The bulb-type lectin domain of EP1-like glycoprotein 4 from Arabidopsis thaliana poses a mixed chemical problem. Exposed backbone, nonpolar rings and charges of both signs lie close together on its surface, and a binder must compensate each for the water it displaces.

The target sequence is: QFRVVNEGGYTDYSPIEYNPDVRGFVPFSDNFRLCFYNTTQNAYTLALRIGNRAQESTLRWVWEANRGSPVKENATLTFGEDGNLVLAEADGRVVWQTNTANKGVVGIKILENGNMVIYDSNGKFVWQSFD

The starting binder, a 74-residue minibinder, is: MTTKERIREAIEEYFEEKGDEDESFMYSILYNAEESDDEEELESMLAFVEALLNGEEVVIPADSTFYLRLPKPQ

Folding the sequences together gives this model.
């Protein structure tokens, strides 16, 4: 099981301090990072950010999981052994999911074009963010 | 070298080559690695950091044993 928690950072050197609305920062490459971000207090969106530190003016949100259904502090993103990707509140209430449980999923990755894909052992996409 | 030592070395090299943009992720890895005695978890962490360091495709397997929390102040 892979899990990330929507919680504030510890270090003063965190990019979160320079972008206080961004946390839970999972890099998939120099170009793509999966993050929680908010525009109002305690209301976060799980989103994919494009861009890197050399091109700060071009940083953009290019996909959002839970648009219109924000999550709070200590929400979790979980990729389970059953292959489902689940965004839930701290109390376990599911806010968003890919519904990919028990479909032969072997992994998740982000392609160079920004498409986030959940795929099976034959490499076939079971779910993708570009749909 | 132990897997924990390899993780630290890879993260130090990552900071030297790529700077501090991803420091919260890397500190989360260090924190969780120091608290782990699960070799599969440690190897998953190392593979993730090495893929980022080497510019390789990052994949999260469905059978991953990988938990990310940021450390809390004492």

All structures are predicted, and each mutation's effect is inferred from the modelled interface rather than measured. Every design is built on the best design so far, and mutations always refer to the binder.

The first design is Lys18→Tyr/Glu23→Val/Arg69→Lys. Lys18 and Arg69 form salt bridges with the target's Asp30 and Glu7, while Glu23 has no steady partner. Predicted affinity is far lower than for the start, and the binder cannot be placed reliably. Removing the charge at position 18 may contribute.

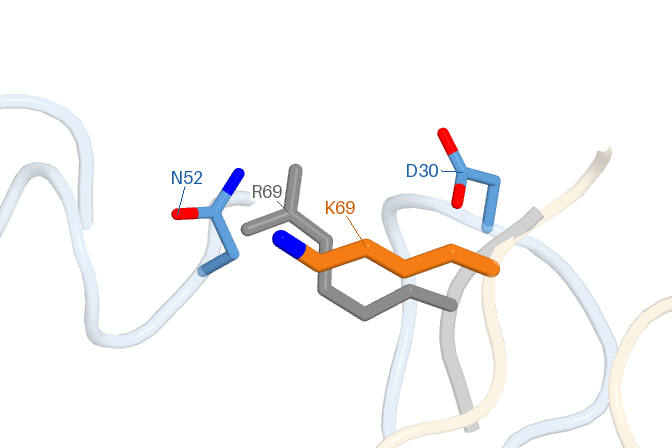
Arg69→Lys, with the old binder overlaid on the new pose, showing the old side chain in gray, the new in orange and target Asp30 and Asn52 in blue. Here and below, any dashes link polar atoms that lie close in one sampled model; the text follows the consensus of the predictions, so the two can differ.

Gly19→Arg/Thr65→Tyr alters two loop residues: Gly19 makes no lasting contact, and Thr65 grazes the target's Gln1. Predicted affinity is probably lower. Neither new side chain adds a contact, but the binder's Glu21 loses interactions with target Arg33 and Arg53 as its neighbour Asp22 gains some, so any cost may be indirect.

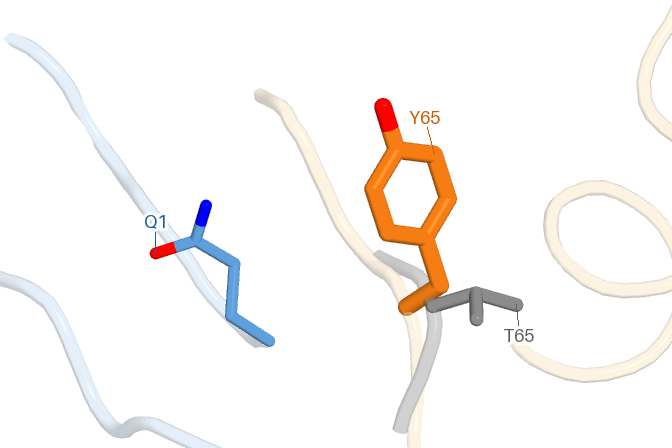
Thr65→Tyr beside target Gln1.

In Asp22→Asn/Ser64→Thr/Leu70→Trp, the original Asp22 touches target Pro27 and pairs with Arg33, while Ser64 and Leu70 make backbone hydrogen bonds to target Gln1 and Glu7. Predicted affinity is higher, and this becomes the best design so far. Trp70 spreads over the target's Val4, Glu7, Gly24 and Phe25 and hydrogen-bonds to its Val5 backbone. Thr64 adds contact with target Phe2, and Asn22 holds Arg33 by a hydrogen bond. The indole, offering a broad face and a donor, is a plausible but unisolated source of the gain.

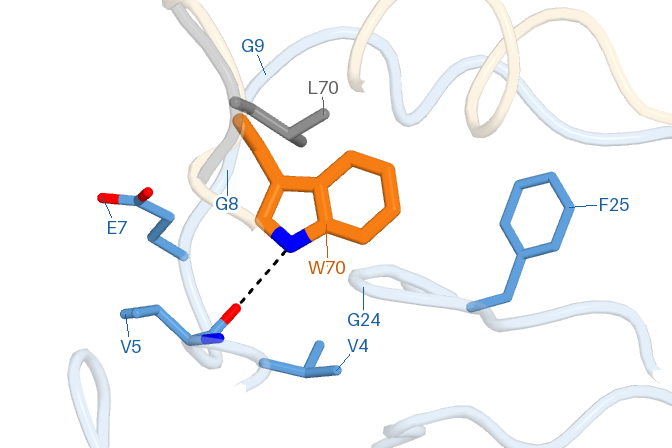
Leu70→Trp among target Val4, Val5, Glu7, Gly24 and Phe25.

Phe25→Ile/Glu57→Tyr replaces a ring resting on the target's own Phe25 and Pro27, and an acid paired with its Lys109. The result is a much lower predicted affinity, with no dependable binding geometry. Either the flat ring or the charge could be missed.

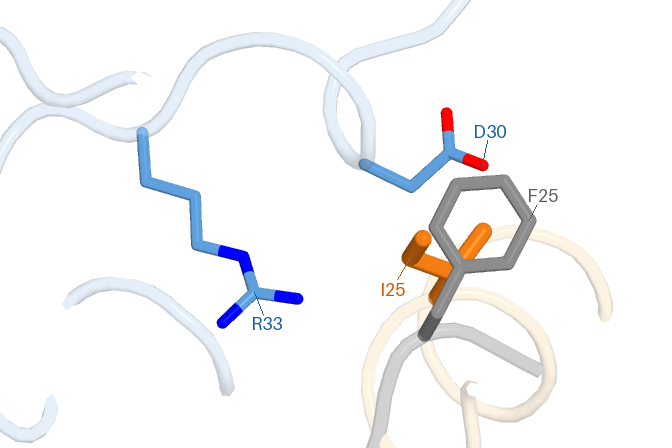
Phe25→Ile with target Asp30 and Arg33, the old binder overlaid on the new pose.

Phe25→Met/Ile60→Val/Phe66→Arg changes the same ring and two residues that meet target Phe2, with Ile60 also reaching target Phe28, Phe79 and Ile108. Predicted affinity falls steeply, and the binder's position is uncertain. A shorter side chain and a charged one probably cover this nonpolar patch poorly.

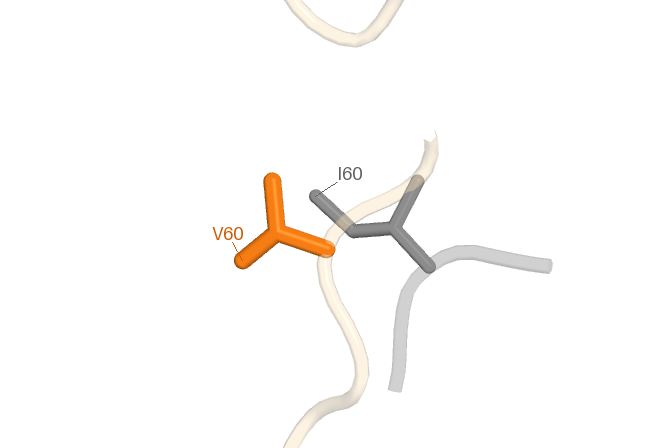
Ile60→Val, the old binder overlaid on the new pose, with no target residue near enough to draw.

In Asp20→Arg/Asn22→Phe/Arg69→Asp, the outgoing residues bond to the target's Arg53, Arg33 and Glu7, respectively. Predicted affinity is far lower, and no clear arrangement emerges. Two charge reversals would be expected to turn salt bridges into repulsions.

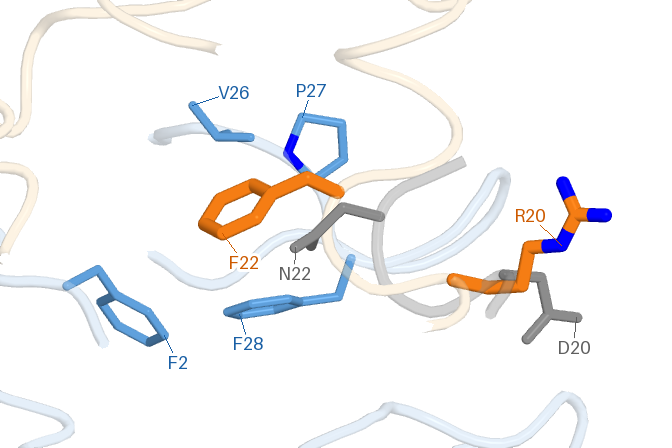
Asn22→Phe and Asp20→Arg with target Phe2, Val26, Pro27 and Phe28, the old binder overlaid on the new pose.

Tyr27→Leu/Trp70→Leu removes a ring lying against target Tyr10 and the indole spanning target Val4 to Phe25. This design has lower predicted affinity. Leu27 still meets Tyr10, but Leu70 retains only target Glu7, which points to lost coverage at position 70.

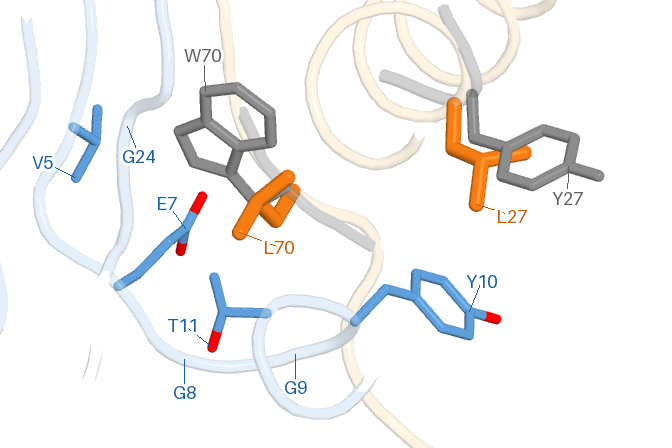
Trp70→Leu and Tyr27→Leu near target Val5, Glu7, Tyr10 and Gly24.

Leu52→Tyr/Tyr67→Ile/Lys72→Arg changes the partners of three target patches: Pro27, the strand residues Arg3 and Val5, and Glu7. Predicted affinity is much lower. Tyr52 gains a hydrogen bond to the Pro27 backbone and Arg72 a salt bridge to target Glu73, but Ile67 lets go of Val5. Target Asp30 also loses the binder's Lys18 and lies close to its Glu21, a mismatch that may outweigh the gains.

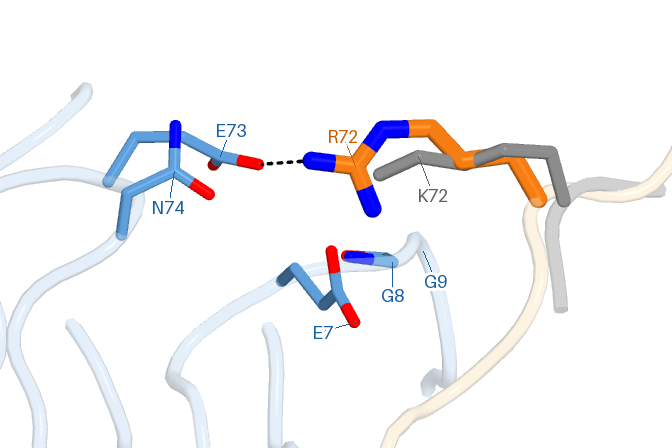
Lys72→Arg with target Glu7, Glu73 and Asn74.

Asp20→Gln/Pro61→Lys replaces an acid paired with target Arg53 and a proline skimming target Phe79, Val106 and Gly107. Predicted affinity declines. Gln20 hardly reaches Arg53, and Lys61 adds no firm contact. The lost salt bridge or a more flexible loop could be responsible.

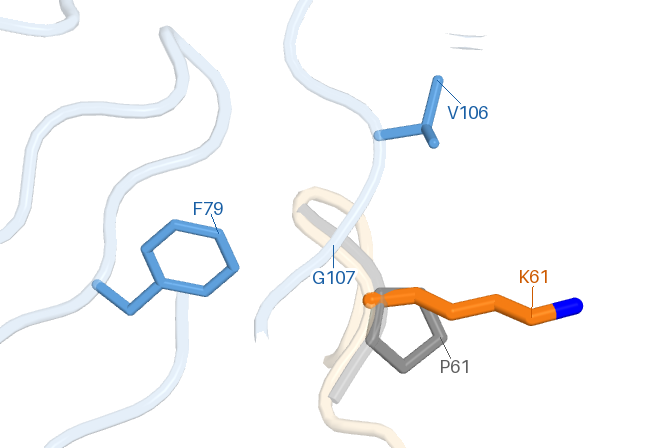
Pro61→Lys beside target Phe79, Val106 and Gly107.

In Tyr27→Gln/Val58→Glu/Lys72→Ser, the old residues contact the target's Tyr10, Phe28 and Glu7, in that order. Predicted affinity drops sharply, leaving no trustworthy model of the complex. A carboxylate against the Phe28 ring is one likely liability.

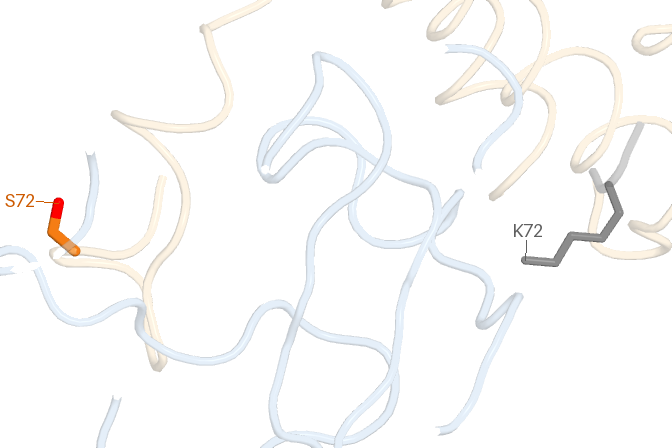
Lys72→Ser, the old binder overlaid on the new pose, with no target residue in drawing range.

Val58→Ile/Thr65→Pro/Tyr67→Ser involves a valine on target Phe28, a threonine brushing target Gln1, and a tyrosine over target Arg3 and Val5. Predicted affinity is slightly higher, and all three mutations are carried forward. Ile58 stays on Phe28, Ser67 keeps Arg3, and the binder's Thr64 gains a backbone hydrogen bond with target Phe2. Proline may help set the neighbouring backbone for this pairing.

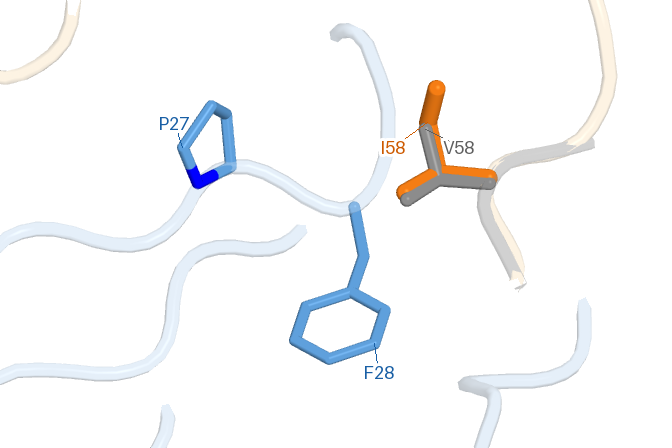
Val58→Ile beside target Pro27 and Phe28.

Trp70→Asn/Pro71→Gln/Pro73→Ile rewrites the binder's tail, where the indole covers target Val4, Glu7 and Gly24 and the prolines lie by target Gly8 and Gly9. A far lower predicted affinity follows, with the binder's placement unresolved. The tail presumably loses both nonpolar surface and stiffness.

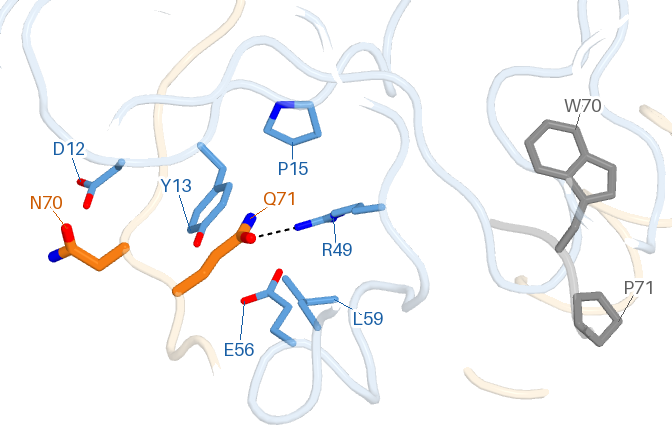
Trp70→Asn and Pro71→Gln with target Asp12, Tyr13, Pro15 and Arg49, the old binder overlaid on the new pose.

In Val59→Thr/Asp63→Gly, the valine leans on target Lys109 and the aspartate just reaches target Glu81. Predicted affinity edges higher, making this the best design so far. Thr59 keeps the Lys109 contact, and Gly63 touches the target only lightly. The contacts offer little explanation, although removing an acid near Glu81 may ease repulsion.

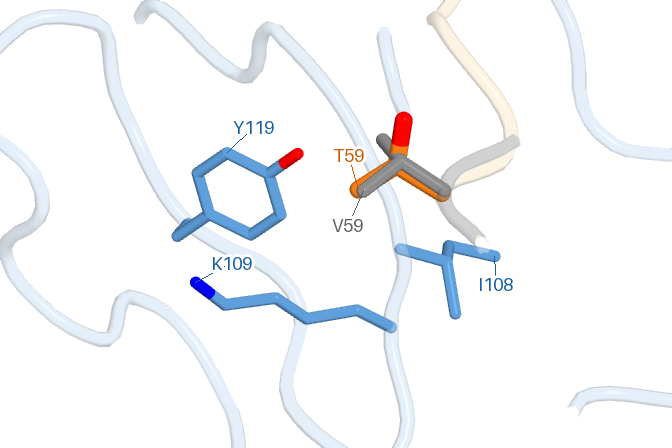
Val59→Thr with target Ile108, Lys109 and Tyr119.

Glu21→Gln/Ser24→Trp/Phe66→Val alters an acid engaging target Arg33, Asn52 and Arg53, a serine on target Phe25, and a ring on target Phe2. Predicted affinity is lower. Trp24 finds target Tyr10, Thr11 and Asp12, and Val66 preserves the strand pairing, but Gln21 makes only glancing contacts. The new surface apparently cannot repay the lost salt bridge or the smaller side chain at 66.

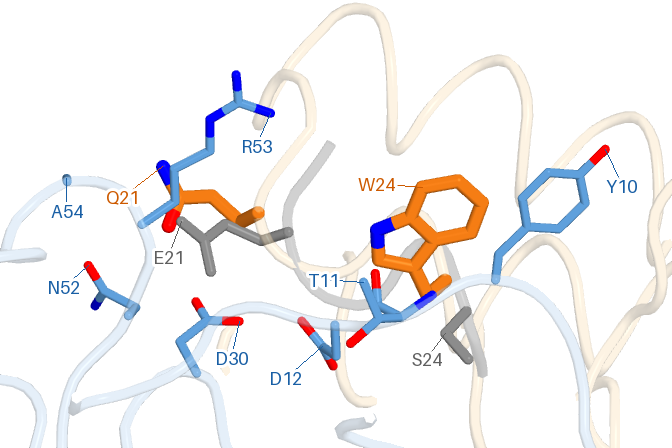
Glu21→Gln and Ser24→Trp with target Tyr10, Thr11, Asp12, Asn52 and Arg53.

Ile60→Tyr/Ser67→Arg enlarges one residue seated on target Phe2 and Phe28 and another on target Arg3. Predicted affinity is far lower. Tyr60 additionally reaches target Val26 and Pro27, and Arg67 pairs with target Glu81, but the binder shifts and loses salt bridges to target Arg53 and Lys109. Tyrosine may be too bulky for the original fit.

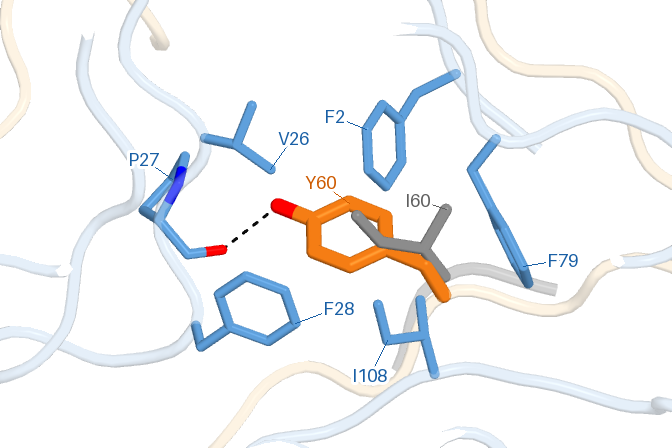
Ile60→Tyr among target Phe2, Val26, Pro27, Phe28 and Ile108.

Glu21→Tyr/Tyr27→Glu/Pro61→Lys replaces the acid paired with target Arg33, the ring on target Tyr10 and the proline near target Val106. Here predicted affinity comes out lower. Tyr21 lies against target Asp30, Asn52 and Ala54, while Glu27 stays on Tyr10. The loss of salt bridges, from position 21 to Arg33 and from the binder's Glu23 to target Arg53, is a plausible cause.

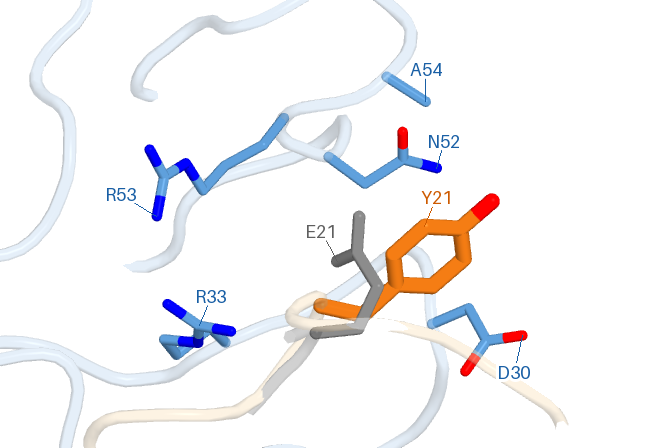
Glu21→Tyr with target Asp30, Arg33, Asn52, Arg53 and Ala54.

In Lys18→Tyr/Asn22→Asp/Trp70→Leu, the lysine pairs with target Asp30, the asparagine bonds to target Arg33, and the indole covers target Val4, Glu7, Tyr10 and Gly24. Predicted affinity goes down. Asp22 forms a salt bridge with Arg33, but Tyr18 has no stable partner and Leu70 keeps only Glu7 and Tyr10. Reduced coverage and the lost Asp30 pairing may both matter.

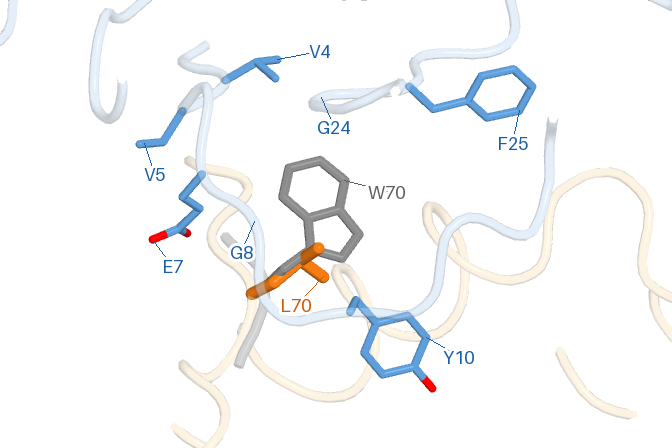
Trp70→Leu with target Val4, Glu7, Tyr10 and Gly24.

The best design overall carries Asp22→Asn/Val58→Ile/Val59→Thr/Asp63→Gly/Ser64→Thr/Thr65→Pro/Tyr67→Ser/Leu70→Trp. Its predicted affinity is far higher than that of the start, and its interface is modelled with confidence.

Its sequence is: MTTKERIREAIEEYFEEKGDENESFMYSILYNAEESDDEEELESMLAFVEALLNGEEITIPAGTPFSLRWPKPQ

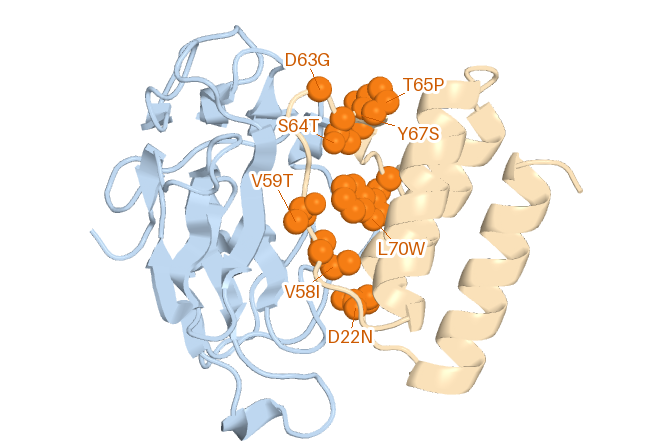
The final complex, with the target pale blue, the binder pale orange and side chains that differ from the start as orange spheres.

The predictions favor a binder whose residues 64, 66 and 68 pair backbone to backbone with the target's Gln1 to Val5, while 60 and 62 do the same with its Ile108 and Val106. Around this frame they favor fitted nonpolar side chains: isoleucines at 58 and 60 against target Phe28, phenylalanines at 25 and 66 on target Pro27 and Phe2, and tryptophan at 70 across target Val4 and Gly24.

The favored polar pattern is complementary, with acids at 20, 21 and 57 facing target Arg53, Arg33 and Lys109, and bases at 18 and 69 facing target Asp30 and Glu7. A neutral amide suffices at 22. Because the mutations come in groups, each preference remains an inference. Taken together, the predictions argue against neutralizing or reversing those charges, shrinking residue 70, resizing residue 60, or replacing the nonpolar side chains on target Phe2 and Phe28 with charged ones.